# Reading a Nanobody Interface on a Bacterial Pterin-4-alpha-carbinolamine Dehydratase

The target was a putative pterin-4-alpha-carbinolamine dehydratase from Bacteria, and the sequence used may be only one domain of it. The binder was a nanobody, a single antibody domain that reaches its target mostly through three loops, CDR1, CDR2 and CDR3. All structures and binding changes described here were computed by models; none was measured.

Target sequence: MGTGTHQPLTSQRCEACRRDSPRVTADEVSALKPQIPGWELLERDGVDRLEREYKFRDFASALAFTNRIGELAEGEGHHPRVVTEWGKVGVAWWTHKIRGLHRNDFIMAAKTDEIADQLYP

Starting binder sequence: QVQLAETGGGLVQPGGARTLSCAASESNIRLARMGWYRQAPGKPRELVAEIFWFGLTFYGDSLKGRFTISRDNAANTVNLQMNNLAPEDTALYYCNAIRLIDDDPEVYWGQGTQVTVSS

Folding the sequences together gives this model.
Amino acid sequence: MGTGTHQPLTSQRCEACRRDSPRVTADEVSALKPQIPGWELLERDGVDRLEREYKFRDFASALAFTNRIGELAEGEGHHPRVVTEWGKVGVAWWTHKIRGLHRNDFIMAAKTDEIADQLYP
Amino acid sequence: QVQLAETGGGLVQPGGARTLSCAASESNIRLARMGWYRQAPGKPRELVAEIFWFGLTFYGDSLKGRFTISRDNAANTVNLQMNNLAPEDTALYYCNAIRLIDDDPEVYWGQGTQVTVSS
């Protein structure tokens, strides 16, 4: 039975993260991943991260989405890799200090999804 | 050492409206986020709304459309317009603000202002 953590990730905020903070465990991923079903957990260059690609009608729409992600990142103090192309935006979240995934990355992925919904419901 | 002062709480009839306001003690610092949380008796504290420096907003479930958050960056003030209030909106409403120091959050809370919706 699910207990305890039914609070939406979009209602949470990023926490301070230290170099010795632990990475998310497999159990934590199992609890959090269902809130961000469109994101892939994958490894690049030894670092686990969350990735998603969003599609848009044109470059202007892709750029608007990119700028809102930037605003989120600056306001949370946690920053992604964003690749903006005509008609699509690729977004990757991970925590550089720990070279892997922290709960913060799941919060940011969920908020990234919310931004997409706000702009193009 | 930022202090947050909430105003605008009180008693309101069902269907009514109310605006909460919160001001930071220092207007010359950048607060990356300002917002409102609420706590009803016997319930956990929950997000009502938050607004980022350039206007990005997030709302608690089912509150968008009834509640609207806005901010004045020059004054470091945030307002919450609450419409069509119902008894389930009765809660202690807390102003919250976050300042980033080298991307690490410093979190500030107000003392809370009570909103009570009763017939």

Numbering runs sequentially along each chain. In the starting model, CDR2 did much of the work. The binder's F52, F54, L56 and F58 lay against a helical surface containing the target's E71, L72, G75, E76 and K111, while the backbones of G55 and L56 hydrogen-bonded to the target's E71. In CDR1, binder R33 paired with the target's E76 but also sat near two positive target residues, R13 and K111. In CDR3, L100 covered the target's G75 and E76, and P105 rested on its E15 and A16. Each variant below was built on the incumbent, the best design up to that point.

## W53M

If this binder was edited by W53M, it was predicted to bind the target much more strongly. Position 53 is in CDR2, where W53 had made no steady contact with the target. M53 only grazed the target's E71. Nearby, binder F52 now also packed against E71, and the backbone of F54 hydrogen-bonded to the target's R68. These modest changes do not really explain so large a predicted gain. M53 was carried forward.

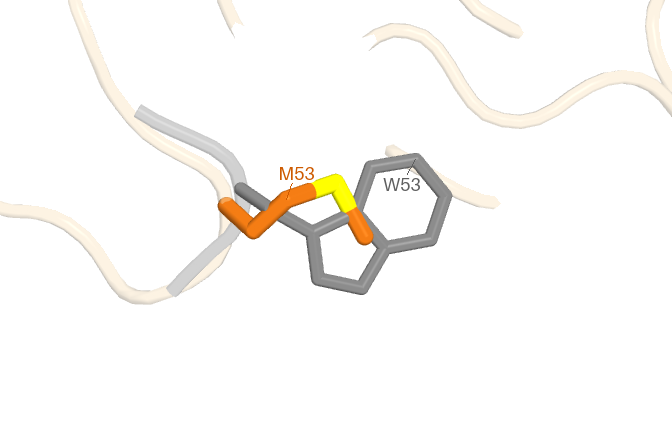
W53M in close-up, with the old side chain in gray and the new one in orange; no target residue, which would be blue, is close enough to be drawn. Throughout, dashed lines are the polar contacts of just the one model drawn; only those that persist from model to model count as bonds in the text.

## F52L/L56V/P105T

Carrying F52L/L56V/P105T, the binder was probably a much weaker binder than the incumbent, according to the model. In CDR2, F52 had covered the target's E71, L72, G75 and E76, and L56 had packed on E71, L72 and I115. In CDR3, P105 had touched the target's A16. The variant had no placement the model trusted, so its new contacts cannot be read. Two hydrophobic side chains had become smaller, which may have weakened the packing, but the three mutations cannot be separated.

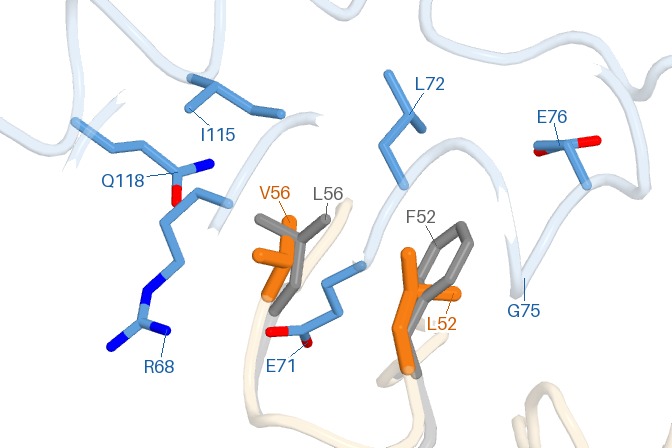
F52L and L56V in close-up, with the target's E71, L72, G75, E76 and I115 among the residues drawn.

## G55D/F58L/D104N

So, the G55D/F58L/D104N variant versus the incumbent: the variant was predicted to bind far more weakly. The backbone of G55 in CDR2 had hydrogen-bonded to the target's E71, and F58 had packed on L72, K111 and E114. D104, in CDR3, had made only slight contact with the target's A16, C17 and K97. The model could not place the variant reliably. Glycine has no side chain, so adding one at position 55 may have caused crowding, though any of the three mutations could be responsible.

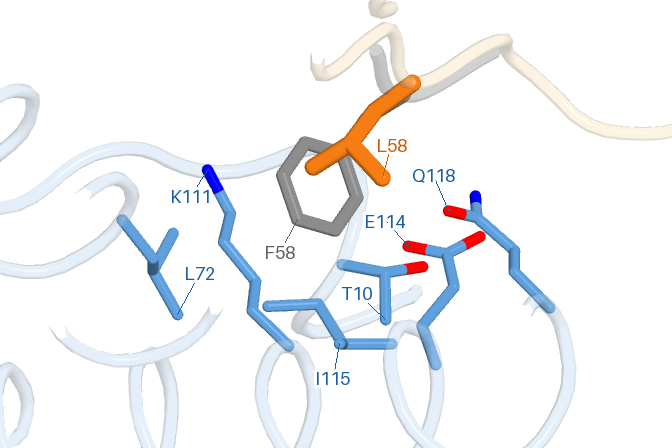
F58L in close-up, with the target's L72, K111, E114 and I115 among the residues drawn.

## R33D

It seems that R33D, when placed in the incumbent, was strongly unfavorable to predicted binding. In CDR1, R33 had formed a salt bridge with the target's E76 and used its side chain to hydrogen-bond to the backbone of G75. It had also sat uncomfortably near the positive R13 and K111. With D33, no dependable pose emerged. The likely problem was charge: aspartate is negative, so it would be expected to repel E76 where arginine had attracted it.

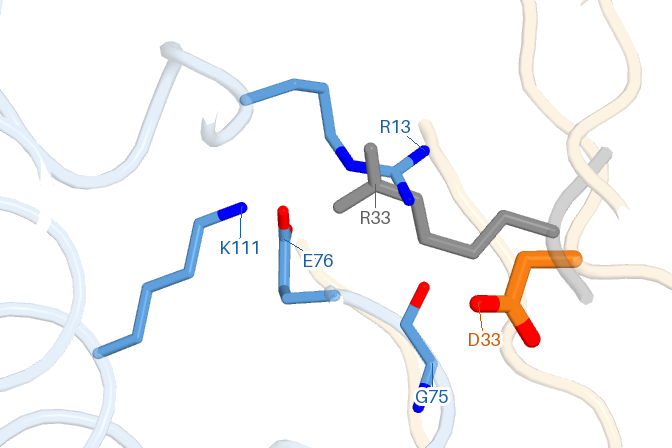
R33D in close-up, with the target's R13, G75, E76 and K111 drawn.

## L100T/D103N/D104T

Within the binder, the L100T/D103N/D104T change was predicted to decrease its affinity for the target. All three positions are in CDR3. L100 had packed on the target's G75 and E76, but T100 merely brushed E74. N103 lost the packing of D103 on G77, and T104 lost the light contacts of D104. Elsewhere, binder A32 came away from G75 and P105 from A16, while D61 gained a contact with the target's P8. Threonine is smaller and more polar than leucine, which may account for part of the loss; the mutations were not tested apart.

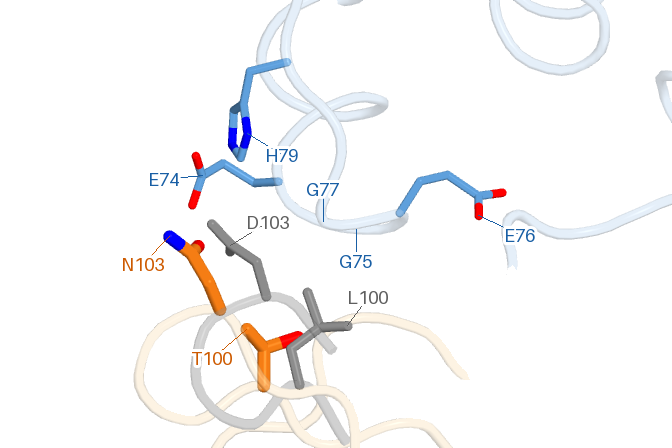
L100T and D103N in close-up, with the target's E74, G75, E76, G77 and H79 drawn.

## I98R

If this binder was edited by I98R, it was predicted to bind the target less strongly. In CDR3, I98 had packed on the target's R13. R98 turned to E76 instead, packing on it and hydrogen-bonding to its backbone. Binder D61 also gained packing on P8. In exchange, A32 lost its packing on G75, and R33 lost its hydrogen bond to the G75 backbone. The new arginine contacts apparently did not repay those losses.

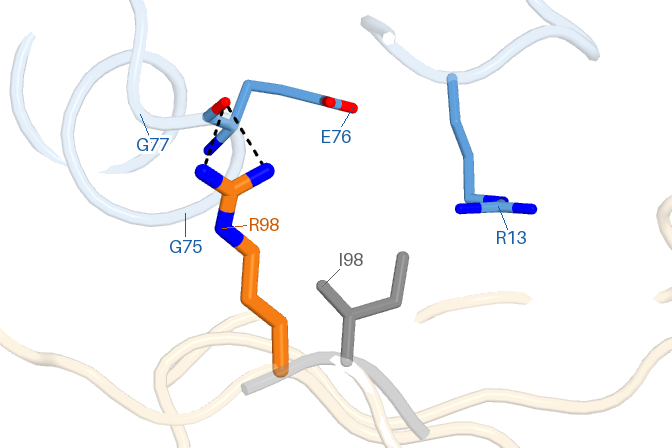
I98R in close-up, with the target's R13, G75, E76 and G77 drawn.

## L56W

Carrying L56W, the binder was probably a much weaker binder than the incumbent, on the model's estimate. L56, in CDR2, had packed on the target's E71, L72 and I115, while its backbone hydrogen-bonded to E71. The model found no placement for W56 that it could stand behind. Tryptophan is far bulkier than leucine, so a poor fit in this well-packed spot is a reasonable inference. Here a single mutation was tested, so the predicted loss belongs to it alone.

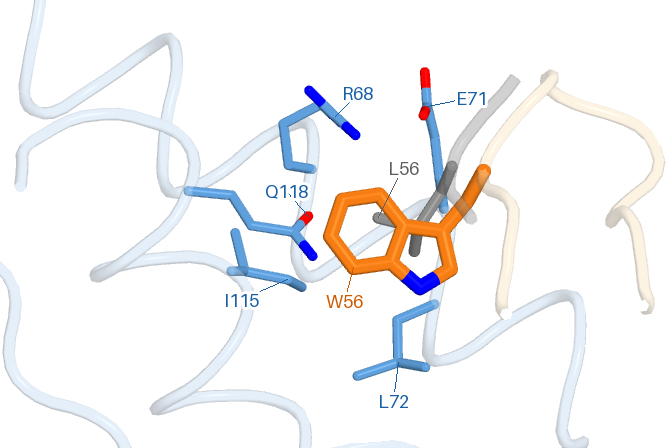
L56W in close-up, with the target's R68, E71, L72, I115 and Q118 drawn.

## L31F/F52N/L100I

So, the L31F/F52N/L100I variant versus the incumbent: the variant was predicted to bind far more weakly. L31, in CDR1, had made no steady contact. F52 had covered the target's E71, L72, G75 and E76, and L100 had packed on G75 and E76. No trustworthy pose was available for the variant. Replacing aromatic F52 with small, polar asparagine is a plausible cause, but the test did not isolate it.

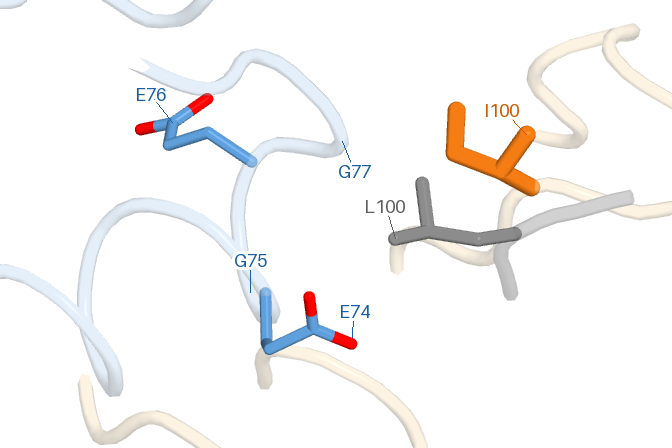
L100I in close-up, with the variant laid onto the earlier design's pose and the target's E74, G75, E76 and G77 drawn.

## M53K

It seems that M53K, when placed in the incumbent, was favorable to predicted binding, by a clear margin. This CDR2 residue made only light contact with the target's E71 both before and after the mutation. Binder R33 lost its packing on G75 and was no longer close to the like-charged K111. Lysine is positive and E71 negative, so charge attraction may have helped, though the contacts give only thin support. K53 replaced M53 in the incumbent.

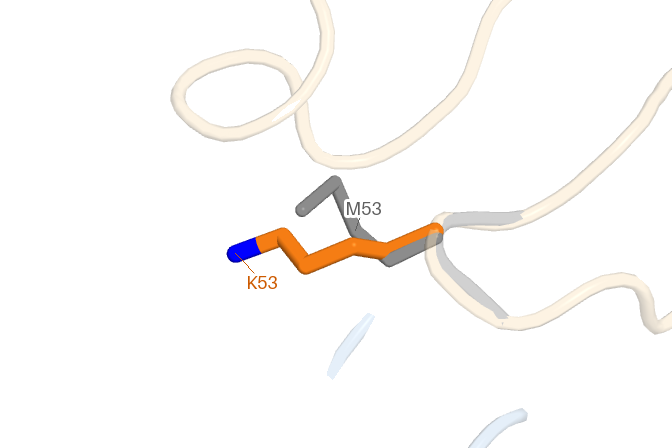
M53K in close-up; no target residue is close enough to be drawn.

## A32N/F52Y/L100I

Within the binder, the A32N/F52Y/L100I change was predicted to decrease its affinity for the target. On paper, the contacts looked richer. N32, in CDR1, kept its packing on the target's G75 and added a side-chain hydrogen bond to the backbone of E74. Y52 kept the packing of F52 and gained hydrogen bonds to E76 and K111. I100 still covered G75 and E76, and reached G77. R33 again packed on G75, but also returned to the neighborhood of the like-charged K111. The contacts do not clearly explain the loss, and no single mutation can be blamed.

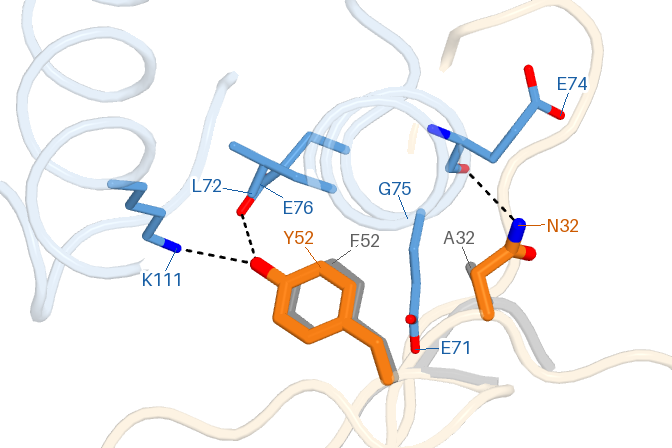
F52Y and A32N in close-up, with the target's E71, L72, E74, G75, E76 and K111 drawn.

## I98R, with K53 in place

If this binder was edited by I98R, now on the K53 background, it was predicted to bind the target much less strongly. I98 had only lightly touched the target's R13. R98 packed on E76, hydrogen-bonded to its backbone and formed a salt bridge with it. Binder R33 shifted its packing from E76 to R13 and lost its hydrogen bond to the G75 backbone, while A32 lost its packing on G75. L100 gained packing on E74. Even an added salt bridge seemingly failed to compensate for the disturbed CDR1 contacts.

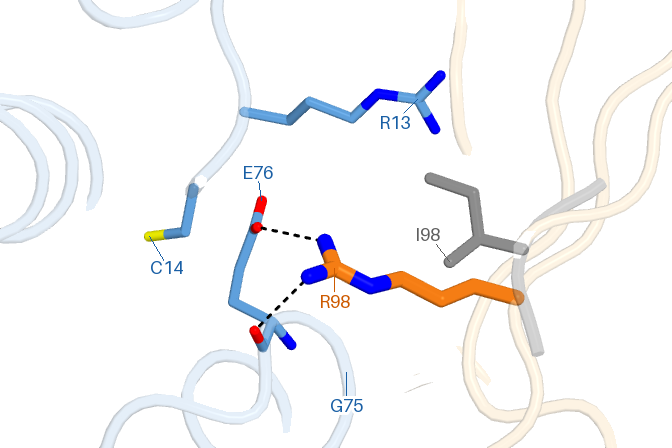
I98R in close-up, with the target's R13, C14, G75 and E76 drawn.

## P105I

Carrying P105I, the binder was probably a weaker binder than the incumbent, in the model's view. P105, in CDR3, had packed on the target's A16; I105 packed on E15 instead. Binder D103 formed a salt bridge with the target's K97 but gave up its packing on G77. L100 also lost G75, and V107 lost R13. Trading a hydrophobic alanine neighbor for a charged glutamate may suit isoleucine poorly.

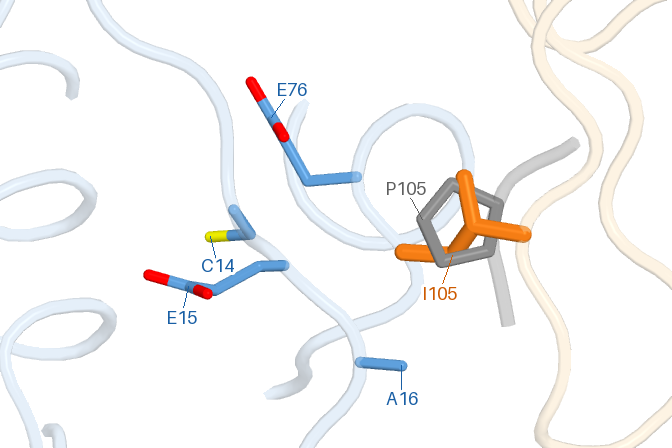
P105I in close-up, with the target's C14, E15, A16 and E76 drawn.

## F52L/G55N/T57Q

So, the F52L/G55N/T57Q variant versus the incumbent: the variant was predicted to bind far more weakly. All three positions are in CDR2. F52 had packed broadly on the target's E71, L72, G75 and E76. The backbone of G55 had hydrogen-bonded to E71, and that of T57 to Q118. The variant's pose was too uncertain to interpret. Leucine lacks the aromatic ring of phenylalanine, a possible cause, but the other two mutations may have mattered as much.

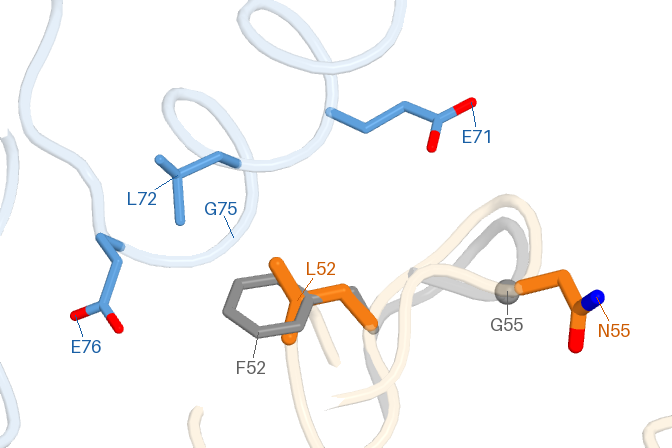
F52L and G55N in close-up, with the target's E71, L72, G75 and E76 drawn.

## F52H

It seems that F52H, when placed in the incumbent, was strongly unfavorable to predicted binding. This mutation tested position 52 on its own. F52 had packed on the target's E71, L72, G75 and E76, whereas H52 left the model without a convincing placement. Histidine is aromatic too, but it is smaller and more polar than phenylalanine, so it probably made a poorer hydrophobic cover. An aromatic ring alone was evidently not enough.

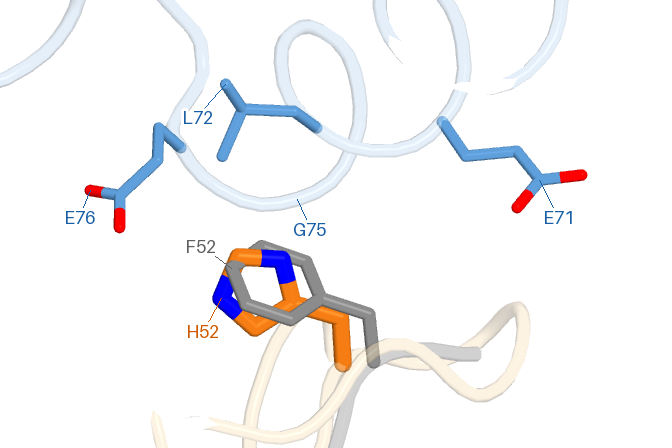
F52H in close-up, with the target's E71, L72, G75 and E76 drawn.

## F54W

Within the binder, the F54W change was predicted to decrease its affinity for the target by a large amount. F54, in CDR2, had packed on the target's E71 and hydrogen-bonded to it through its backbone. W54 did both as well. The listed contacts therefore do not explain the result. Tryptophan's greater size may have imposed a strain that a list of contacts cannot show.

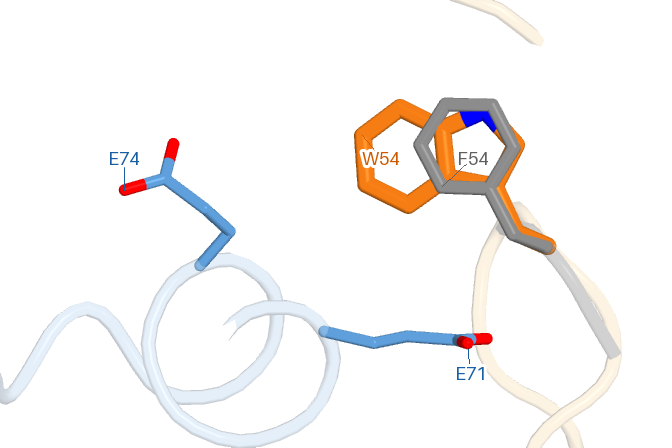
F54W in close-up, with the target's E71 and E74 drawn.

## R30I/R33I/F52Y

If this binder was edited by R30I/R33I/F52Y, it was predicted to bind the target more strongly. Position 30, in CDR1, made no steady contact before or after. R33 gave up its salt bridge with the target's E76 and its hydrogen bond to the G75 backbone; I33 packed on R13 and G75. Y52 kept the packing of F52 and added hydrogen bonds to E76 and K111. Around the target's R13, binder E50 gained a salt bridge, N96 a hydrogen bond and Y37 a packing contact, while V107 lost its own. L100 also lost its packing on G75. Removing a positive charge near R13 may have helped, but the mutations arrived together. All three were carried forward.

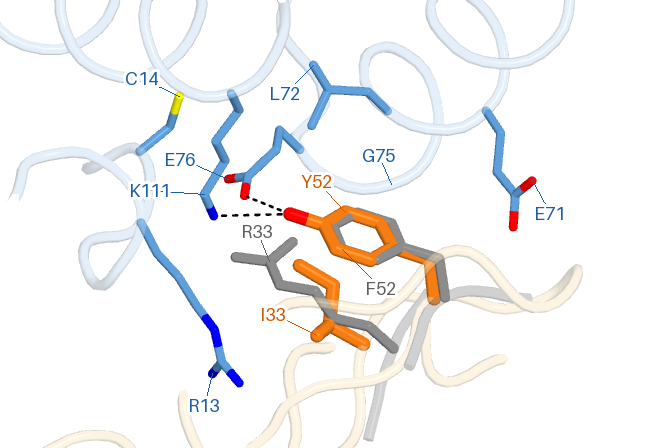
F52Y and R33I in close-up, with the target's R13, E71, L72, G75, E76 and K111 among the residues drawn.

## Y52F

Carrying Y52F, the binder was probably no different a binder from the incumbent, as far as the model could tell. F52 kept the packing on the target's E71, L72, G75 and E76 but lost the tyrosine's hydrogen bonds to E76 and K111. Those polar contacts thus appeared to add little overall. The result also suggests that the previous gain did not depend on F52Y, leaving R30I and R33I, still unseparated, as its likelier source. Y52 stayed in the incumbent.

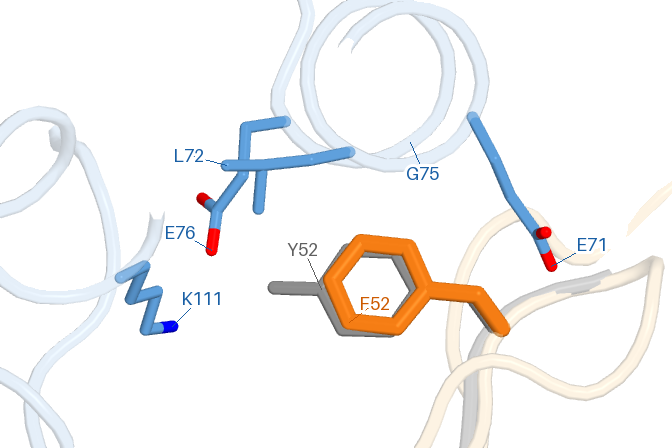
Y52F in close-up, with the target's E71, L72, G75, E76 and K111 drawn.

## L56M

So, the L56M variant versus the incumbent: the variant was predicted to bind far more weakly. M56 still packed on the target's E71, L72 and I115, and even reached R68. However, the backbone hydrogen bonds from positions 54, 55 and 56 to E71 all disappeared, as did the packing of Y52 on E71. Methionine's longer side chain may have disturbed the neighboring CDR2 contacts.

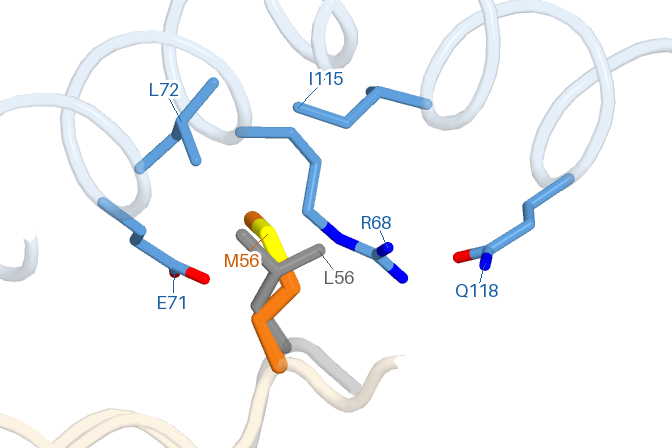
L56M in close-up, with the target's R68, E71, L72, I115 and Q118 drawn.

## The final design

The best design overall was the incumbent carrying R30I, R33I, F52Y and W53K relative to the start. Its predicted binding was far stronger than that of the starting design, and the model was confident in its interface.

Final binder sequence: QVQLAETGGGLVQPGGARTLSCAASESNIILAIMGWYRQAPGKPRELVAEIYKFGLTFYGDSLKGRFTISRDNAANTVNLQMNNLAPEDTALYYCNAIRLIDDDPEVYWGQGTQVTVSS

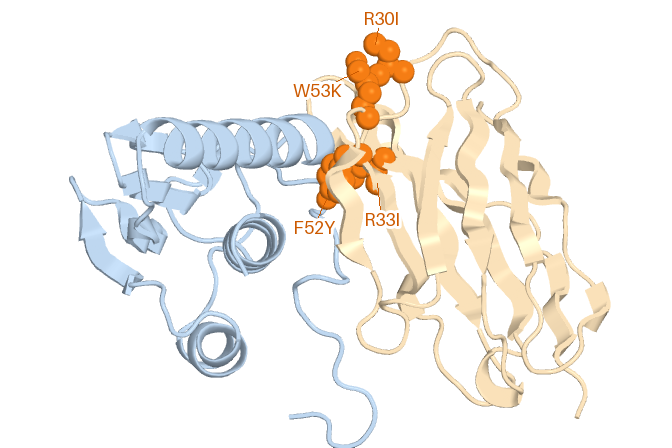
The whole final complex, with the target in pale blue, the binder in pale orange and the side chains that differ from the start as orange spheres.

## What this target wants from a binder

The predictions favor a CDR2 that fits closely against the target's E71, L72, G75 and E76. Position 52 wants a large aromatic side chain: phenylalanine and tyrosine performed alike in the final setting, while histidine alone was costly. Leucine and asparagine also appeared in losing variants, but always with other mutations.

Position 56 wants leucine. Tryptophan and methionine each brought large predicted losses, and valine failed in company. Phenylalanine is favored over tryptophan at position 54. Glycine at 55, threonine at 57 and phenylalanine at 58 are best kept, though their replacements were only tested in combinations. At position 53, near the target's E71, lysine was favored over methionine, and methionine over tryptophan.

In CDR1, position 33 should avoid aspartate near the target's E76. Isoleucine looks suitable there, although its benefit was never separated from that of R30I. In CDR3, the predictions favor isoleucine over arginine at 98 and proline over isoleucine at 105. Leucine at 100 is the safer choice, but its replacements always came with other changes.

The broader lesson is to protect well-fitted hydrophobic contacts and the backbone hydrogen bonds beside them. An extra polar contact is not proof of a better binder: I98R gained them and was still predicted to bind less well.